Engineer: What is the target, and where does the binder sit?

Analyst: It is a DUF7344 domain-containing protein from Halobellus, possibly just one domain of it. An antibody Fv covers a largely helical site that mixes hydrophobic and charged side chains. All structures and binding changes here are model predictions, not observations.

Engineer: The target sequence is: MVYSRNGADSSAERREDSEQLADDQLYQALASRTRRRLLFFLLDEKESTVETVATVLAGWNADETGSMSTAADRDKILLELSHNHLPRLEEAGLLSYDRQGGDLRIERLDPLLAALVSKSVDSERMPES

The starting Fv, numbered sequentially along each chain, is: VH: EVQLQQSGAELVRPGALVKLSCKASGFFFFINRIHWVKQRPEQGLELIGWIKFLDGETIYDPKFQDKASITADTSSNTAYLQLSSLTSEDTAVYYCARTGSGFLDYWGQGTTLTVSS VL: DIKMTQSPSSMSASLGESVTITCKASRDVYGALSWYQQKPWKSPKTLIYYYSNLADGVPSRFSGSGSGQDYSLTISSLESDDTATYYCLQSYGEPWTFGSGTKLELK

The predicted pose of the binder on its target:
């Protein structure tokens, strides 16, 4: 089996397993609406804090329902980020998360991932009916 | 639906000050930025700068740093472009555009500014 | 500032032909490049984001490619409706910067 670094063979087929594994890791990272929204926000921000992200996500949820965001809403999201979403994203190599200070820094996403995240958020506006 | 509705055409004298508006609707504005873009007659597009609704942070192209002031009013979902010390070089169409995360995905209709003595 | 060199500045082509417009950045922009179409008296319209992804409603005869500093927009099977000015935009570095534009006329 030969990778496509100037290989003489059909290197596209040889790289298929690597691209599929990367696709599986990508899909797993993107399987959560919360993680897609988090990545969307951080694509332009680059750095933020867990508290800021929790506030933005709570506000985003409230905006969808025409309601007001509460401190309880934000606190629930903060816990979900800390215990679930941020560890998953960090393990996937998509961001670094300083648990002591709550600082977040996104790794620069490759263009395919950035396009998928952007498309995902744009598609949320489509009605389910 | 996403809409960016810009204020109407302006005819002003040299040395004056003008404030253009861009009202946003149909999206959660705290996750987006509003860019302002200048286009002189028969010329290309130039980015002036942007503002975040989240915290009011702005970035300007250095060419516009002494000319333009970008602000926002979150209670009305409106971004503003203020231009000062107007000259004939400021005669242009000014667009606002929403950032869709690394590109401009929705555009306002443009506001024509004419600076005439 | 990242300088965008767009070429050609203008071109004429016949219906049904293909044309290619290029943008060269003064440094790597890592695929953070988008393409816009502007018809006379109209606002720009987004065609392509992240160098190769078609925006919703854009016909598949538009395509984008490139990497690093060098990017291209190709329009195949030209139609009269494609008469417009085309711009690239890099969004890797602040300030974001447009290419100078390419005016395409059918004839």
């Amino acid at each position: 089996m030969v990778y496509s670094r100037n290989g003489a063979d059909s290197s596209a087929e040889r790289r298929e397993d690597s691209e599929q594994l990367a696709d599986d890791q990508l899909y797993q990272a993107l399987a959560s609406r919360t993680r897609r929204r988090l990545l969307f926000f951080l694509l332009d921000e680059k750095e933020s804090t867990v508290e800021t992200v929790a506030t933005v996500l709570a506000g985003w949820n409230a905006d969808e329902t025409g309601s007001m965001s509460t401190a309880a809403d934000r606190d629930k999201i903060l816990l979900e980020l800390s215990h679930n979403h941020l560890p998953r994203l960090e393990e996937a190599g998509l961001l670094s998360y300083d648990r002591q200070g709550g600082d977040l820094r996104i790794e620069r996403l490759d263009p395919l991932l950035a396009a998928l995240v952007s498309k995902s958020v744009d598609s949320e506006r489509m009605p389910e009916s | 639906e996403v809409q960016l509705q810009q204020s109407g055409a302006e005819l002003v004298r040299p040395g004056a000050l003008v404030k253009l508006s861009c009202k946003a609707s149909g999206f959660f504005f705290f996750i987006n930025r509003i860019h302002w873009v200048k286009q002189r007659p028969e010329q290309g597009l130039e980015l002036i700068g942007w503002i975040k609704f989240l915290d009011g942070e702005t970035i300007y192209d250095p060419k516009f740093q002494d000319k333009a002031s970008i602000t926002a009013d979150t209670s009305s979902n409106t971004a503003y472009l203020q231009l000062s010390s107007l000259t004939s070089e400021d005669t242009a169409v000014y667009y606002c555009a929403r950032t869709g995360s690394g590109f401009l995905d929705y555009w306002g209709q443009g506001t024509t500014l004419t600076v005439s003595s | 500032d990242i300088k965008m060199t767009q070429s050609p500045s203008s071109m004429s082509a016949s219906l049904g032909e293909s044309v290619t417009i290029t943008c060269k950045a003064s440094r790597d922009v890592y695929g953070a490049l988008s393409w816009y179409q502007q018809k006379p008296w109209k606002s720009p319209k987004t065609l392509i984001y992240y160098y190769s992804n078609l925006a919703d409603g854009v016909p598949s005869r538009f395509s984008g490619s490139g990497s690093g500093q060098d990017y291209s927009l190709t329009i195949s099977s030209l139609e009269s409706d494609d008469t417009a000015t085309y711009y690239c935009l890099q969004s890797y570095g602040e300030p974001w910067t447009f290419g100078s534009g390419t005016k395409l006329e059918l004839k």

What touches what?

Analyst: Heavy-chain F28 lies against target G59, W60 and D63, while heavy-chain R33 and K52 meet target D44 and E45. Light-chain tyrosines reach target R108, P111, A114 and A115.

Engineer: What does light-chain A32->Y/N53->F/D56->P do?

Analyst: It is a better predicted binder and becomes the parent. Where alanine made no steady contact, Y32 rests against target R108 and hydrogen-bonds to the L109 backbone. F53 adds target L112 to its A115 contact. P56 gives up a salt bridge to target K119 but removes a negative charge near D122. Light-chain Y92 also gains a backbone hydrogen bond to R108. No swap can be credited alone.

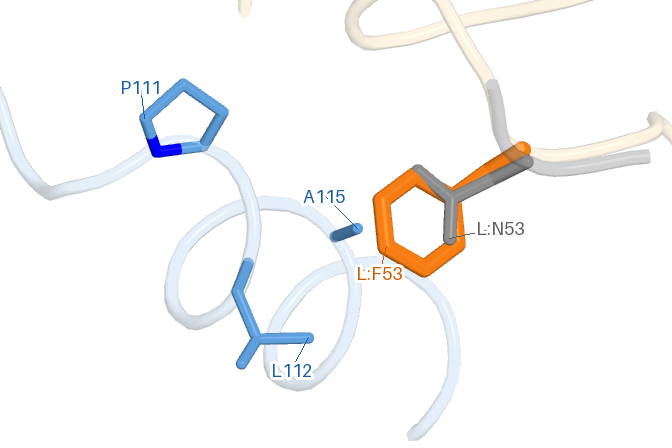
Light-chain N53->F beside target P111, L112 and A115, with the old side chain gray, the new one orange and target residues blue. These views use one predicted model apiece and draw its polar contacts as dashes; some don't hold up in repeat predictions, and the text doesn't count them.

Engineer: And heavy-chain F103->S with light-chain Y32->F/Y50->H?

Analyst: That is a much poorer predicted binder. F32 lacks the hydroxyl and loses the bond to target L109, H50 no longer reaches A115, and S103 drops a faint contact with S118. The binder also moves, and several of these changes may contribute.

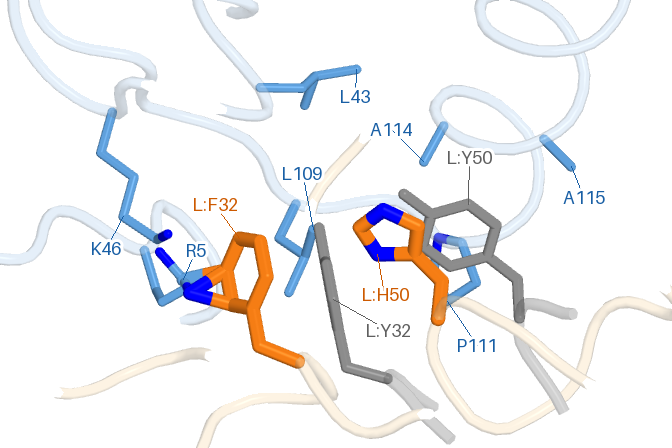
Light-chain Y32->F/Y50->H near target K46, L109, P111 and A115.

Engineer: How about heavy-chain F27->H/F28->P with light-chain Y51->H?

Analyst: The predicted binder is poorer. Position 27 has no steady contact either way, and H51 still meets target P111. P28 only grazes target D63 as the binder resettles, so losing the ring's coverage of G59 and W60 is a plausible cost.

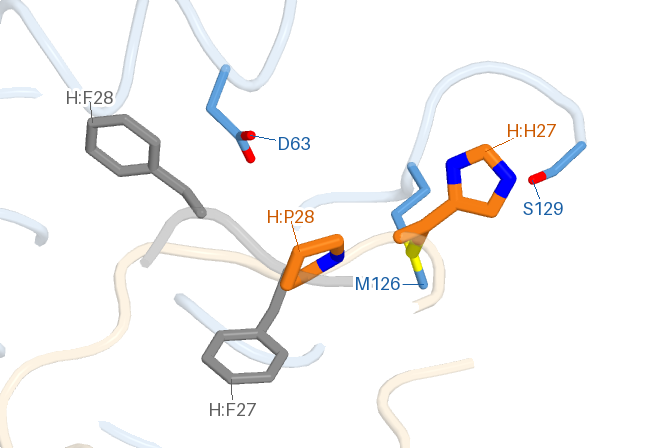
Heavy-chain F27->H/F28->P near target D63 and M126, with the old binder overlaid on the new pose.

Engineer: What about heavy-chain F28->Y with light-chain F53->L/Y92->W?

Analyst: This variant is a poorer predicted binder. In a changed orientation, Y28 leaves the target's W60 patch to hydrogen-bond with E64 and R125. L53 trades target L112 and A115 for P111, and W92 leaves R108 for K46. The new contacts apparently do not repay those lost.

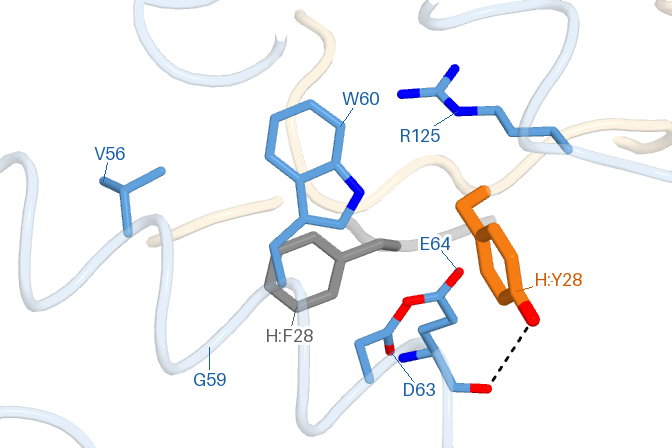
Heavy-chain F28->Y among target W60, D63, E64 and R125.

Engineer: And heavy-chain F28->N/L104->I?

Analyst: It comes out a poorer predicted binder. Position 104 has no steady target contact before or after. N28 just brushes target W60, suggesting that a small polar amide cannot replace the broad hydrophobic ring.

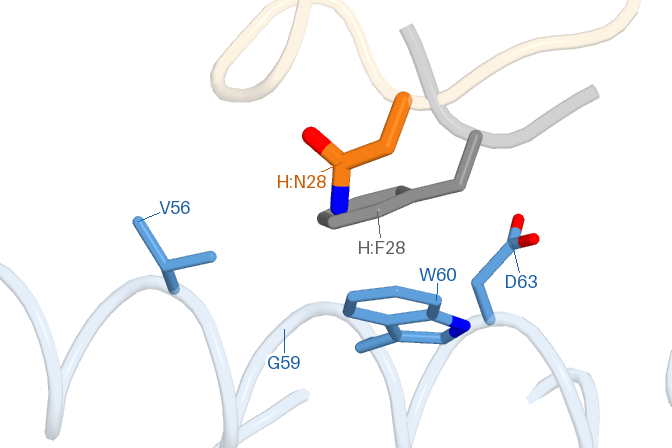
Heavy-chain F28->N beside target G59, W60 and D63.

Engineer: What comes of heavy-chain F28->Y/S101->Y?

Analyst: A much poorer predicted binder. Y28 keeps the phenylalanine's contacts and adds a hydrogen bond to the target V56 backbone. Y101 still touches target F40 and L43 but loses serine's hydrogen bond to S118. Neighboring heavy-chain G102 loses its backbone bond to target D44, so the ring may crowd this loop.

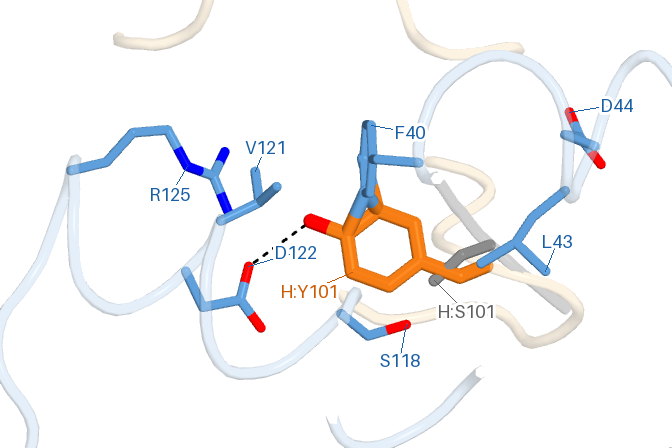
Heavy-chain S101->Y among target F40, L43, D44 and S118.

Engineer: How does heavy-chain I31->W/S101->M fare?

Analyst: It is a far poorer predicted binder. W31 adds target F41 and V56 to isoleucine's F40 and W60 contacts, and M101 reaches A114 but loses the S118 bond. The binder shifts, pulling heavy-chain F28 off its patch. The added bulk seems to displace existing contacts.

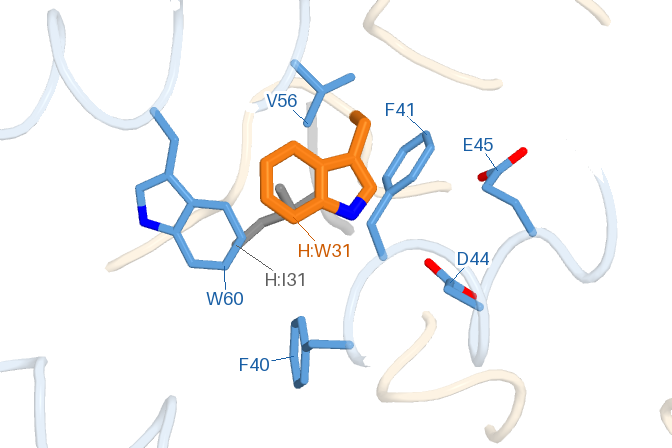
Heavy-chain I31->W beside target F40, F41, V56 and W60.

Engineer: And heavy-chain G26->T/S101->L?

Analyst: That gives a poorer predicted binder. Neither residue at 26 holds a target contact. L101 presses against target D44 and S118 without serine's hydrogen bond, and the binder moves, costing heavy-chain R33 its D44 contact. Space at 101 looks limited.

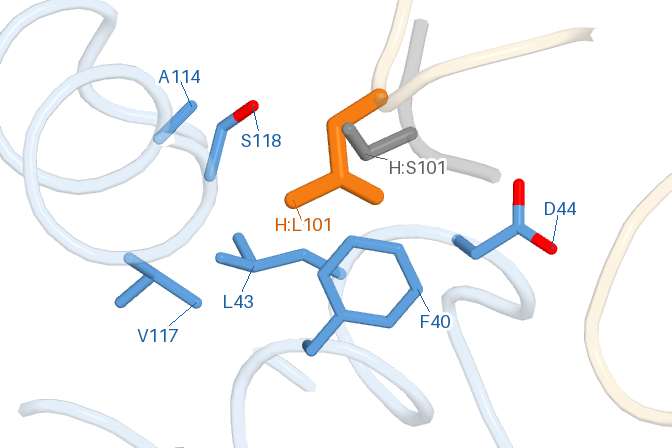
Heavy-chain S101->L among target F40, L43, D44 and S118.

Engineer: What about heavy-chain F28->L/R33->K with light-chain Y32->W?

Analyst: The predicted binder is much poorer, although K33 forms a salt bridge with target D44. L28 leaves target G59 and reaches R125. W32 lies against target L109, P111 and A114, losing tyrosine's hydrogen bond and R108 contact. In the altered pose, the bond from heavy-chain G102 to D44 also goes.

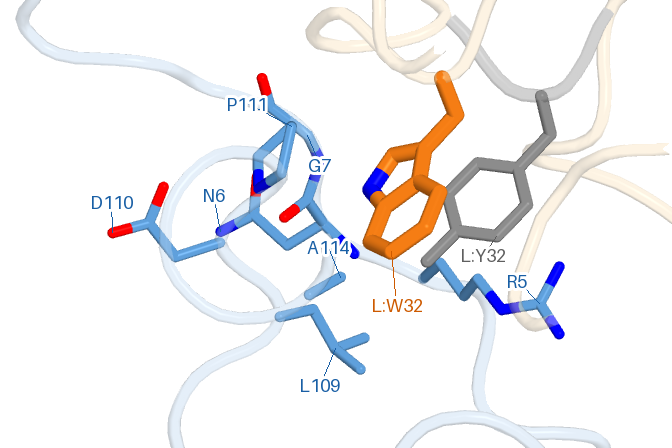
Light-chain Y32->W near target L109, P111 and A114.

Engineer: And heavy-chain G100->T with light-chain Y32->F/F53->Y?

Analyst: This is a far poorer predicted binder. T100, like glycine, only skims the target, and Y53 adds a contact with target P111. F32 loses the L109 bond and moves to target L43 and K46 as the binder reorients. The missing hydroxyl is a suspect, though it is not isolated.

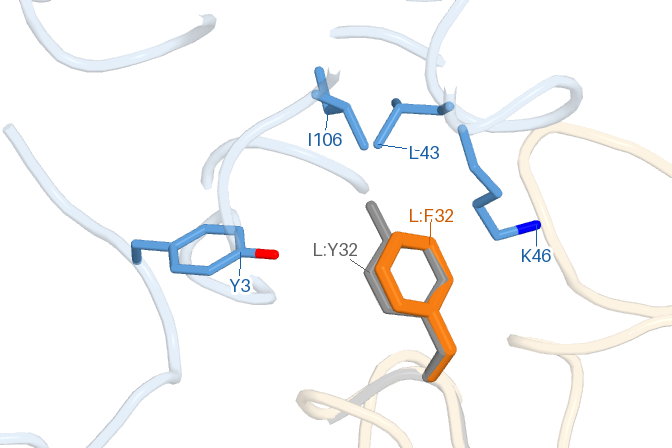
Light-chain Y32->F near target L43 and K46, with the old binder overlaid on the new pose.

Engineer: What happens with light-chain Y51->P/W96->N?

Analyst: It makes a much poorer predicted binder. P51 loses tyrosine's contact with target P111, the binder shifts, and light-chain Y32 loses its L109 bond. Position 96 has no steady target contact either way, so tryptophan may instead support the Fv's own structure.

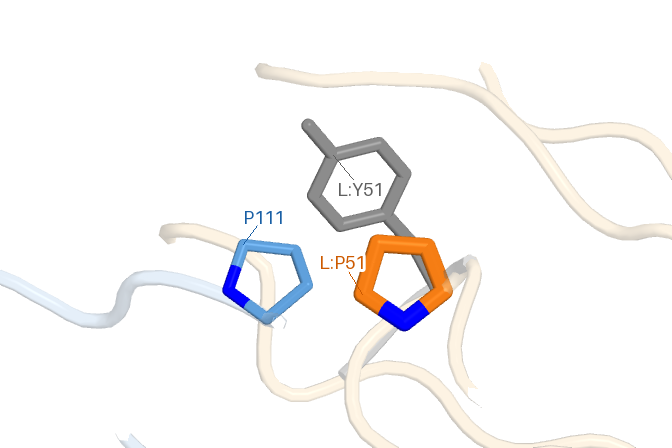
Light-chain Y51->P beside target P111, with the old binder overlaid on the new pose.

Engineer: How about heavy-chain F30->M with light-chain Y32->F?

Analyst: The result is a far poorer predicted binder. Position 30 merely trades a glancing contact with target F41 for one with V56. F32 touches target L109 without bonding to it, and both it and light-chain Y92 lose R108. With so little changing at 30, this points more firmly to the hydroxyl.

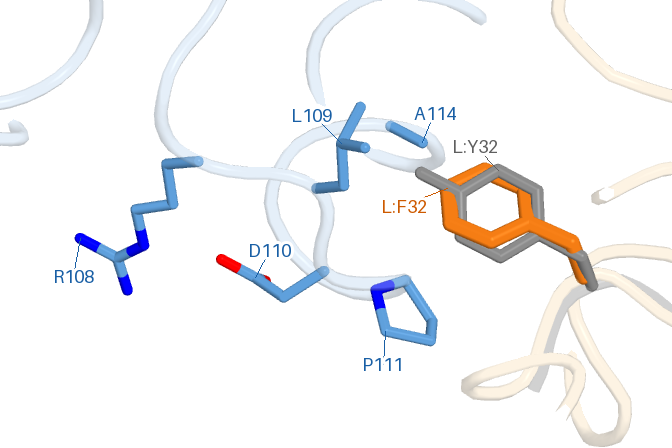
Light-chain Y32->F near target R108, L109 and P111.

Engineer: And heavy-chain K52->Q with light-chain Y51->G?

Analyst: That variant is a much poorer predicted binder. Neutral Q52 replaces the salt bridge to target E45 with a hydrogen bond, and G51 has no side chain to cover target P111. Either loss could matter.

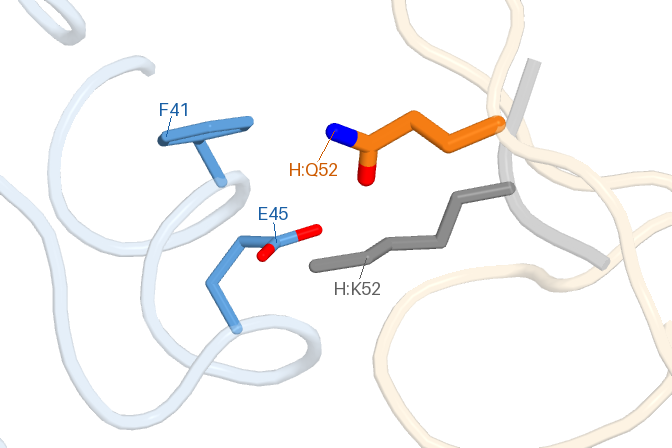
Heavy-chain K52->Q beside target F41 and E45.

Engineer: What does heavy-chain S101->F with light-chain G31->N do?

Analyst: It is a far poorer predicted binder. Light-chain G31 sits at the edge of target P111 in the parent, but the variant's placement is too uncertain to interpret new contacts. Crowding at 101 would fit the other large residues tried there.

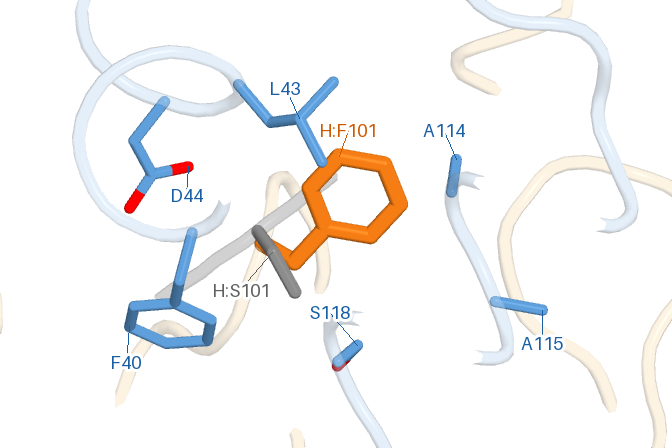
Heavy-chain S101->F near target F40, L43, D44 and S118.

Engineer: And heavy-chain N32->R with light-chain Y30->E?

Analyst: This is a better predicted binder and becomes the parent. Where asparagine had no steady contact, R32 lies against target F40. E30, like tyrosine, only grazes target P111, but also brushes R108. Both new charges may suit their surroundings, with acidic target D122 near the arginine and basic R108 near the glutamate.

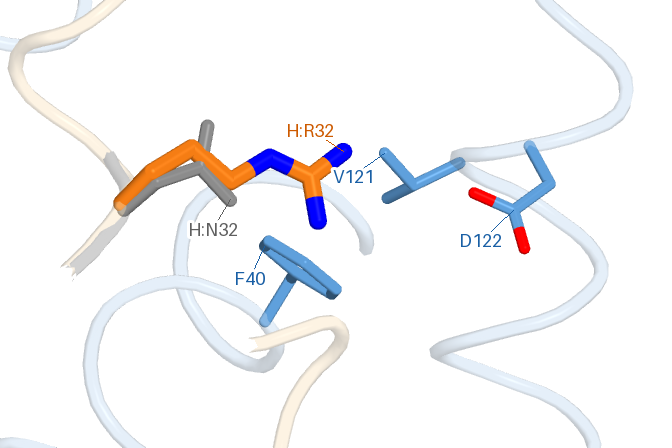
Heavy-chain N32->R near target F40, V121 and D122.

Engineer: What about heavy-chain S101->G with light-chain F53->N?

Analyst: The predicted binder is better, so both swaps are kept. G101 touches target F40 and L43 more lightly than serine does. N53, the starting residue, leaves target L112 and A115 and hydrogen-bonds to the P111 backbone. The binder resettles, with heavy-chain F30 taking over the W60 patch. Glycine may allow a closer fit, but the swaps' effects are not separated.

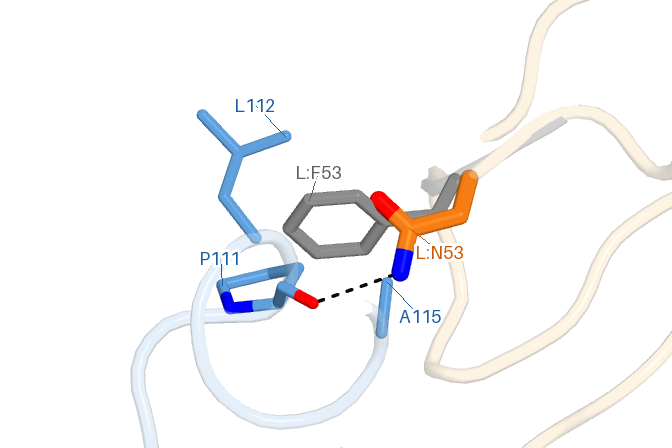
Light-chain F53->N near target P111, L112 and A115, with the old binder overlaid on the new pose.

Engineer: Which design is best overall?

Analyst: That one, a far better predicted binder than the start, with a confidently modelled interface. It carries heavy-chain N32->R/S101->G and light-chain Y30->E/A32->Y/D56->P.

Its sequence is: VH: EVQLQQSGAELVRPGALVKLSCKASGFFFFIRRIHWVKQRPEQGLELIGWIKFLDGETIYDPKFQDKASITADTSSNTAYLQLSSLTSEDTAVYYCARTGGGFLDYWGQGTTLTVSS VL: DIKMTQSPSSMSASLGESVTITCKASRDVEGYLSWYQQKPWKSPKTLIYYYSNLAPGVPSRFSGSGSGQDYSLTISSLESDDTATYYCLQSYGEPWTFGSGTKLELK

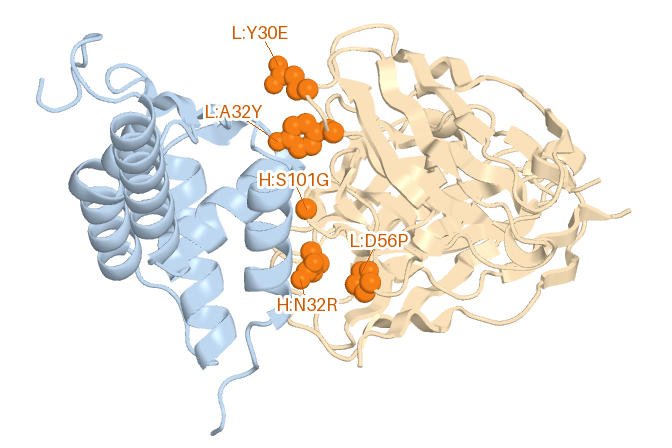
The whole final complex, with the target pale blue, the binder pale orange and side chains that differ from the start as orange spheres.

Engineer: So what does this target want from a binder?

Analyst: The predictions favor hydrophobic cover over target F40, F41 and W60, finally supplied by heavy-chain F30 and I31, with F28 moving to E64 and P127. They favor positive charges facing the acidic residues: heavy-chain R33 at target D44 and E45, K52 at E45, and R32 and R98 at D122. Heavy-chain 101 does best small, in a loop whose backbone bonds to target D44 and S118.

Light-chain tyrosines at 49 to 51 cover the target's P111 to A115 stretch, N53 bonds to its backbone, and D28 pairs with R108. Tyrosine is also favored at light-chain 32, though it ends up against target L43 and K46, so its earlier L109 bond is not essential.

The predictions argue against bulk at heavy-chain 101, neutralizing heavy-chain K52, and replacing heavy-chain F28 or light-chain Y32 and Y51. Since every variant combines swaps, these preferences are inferences, firmest where the pattern repeats.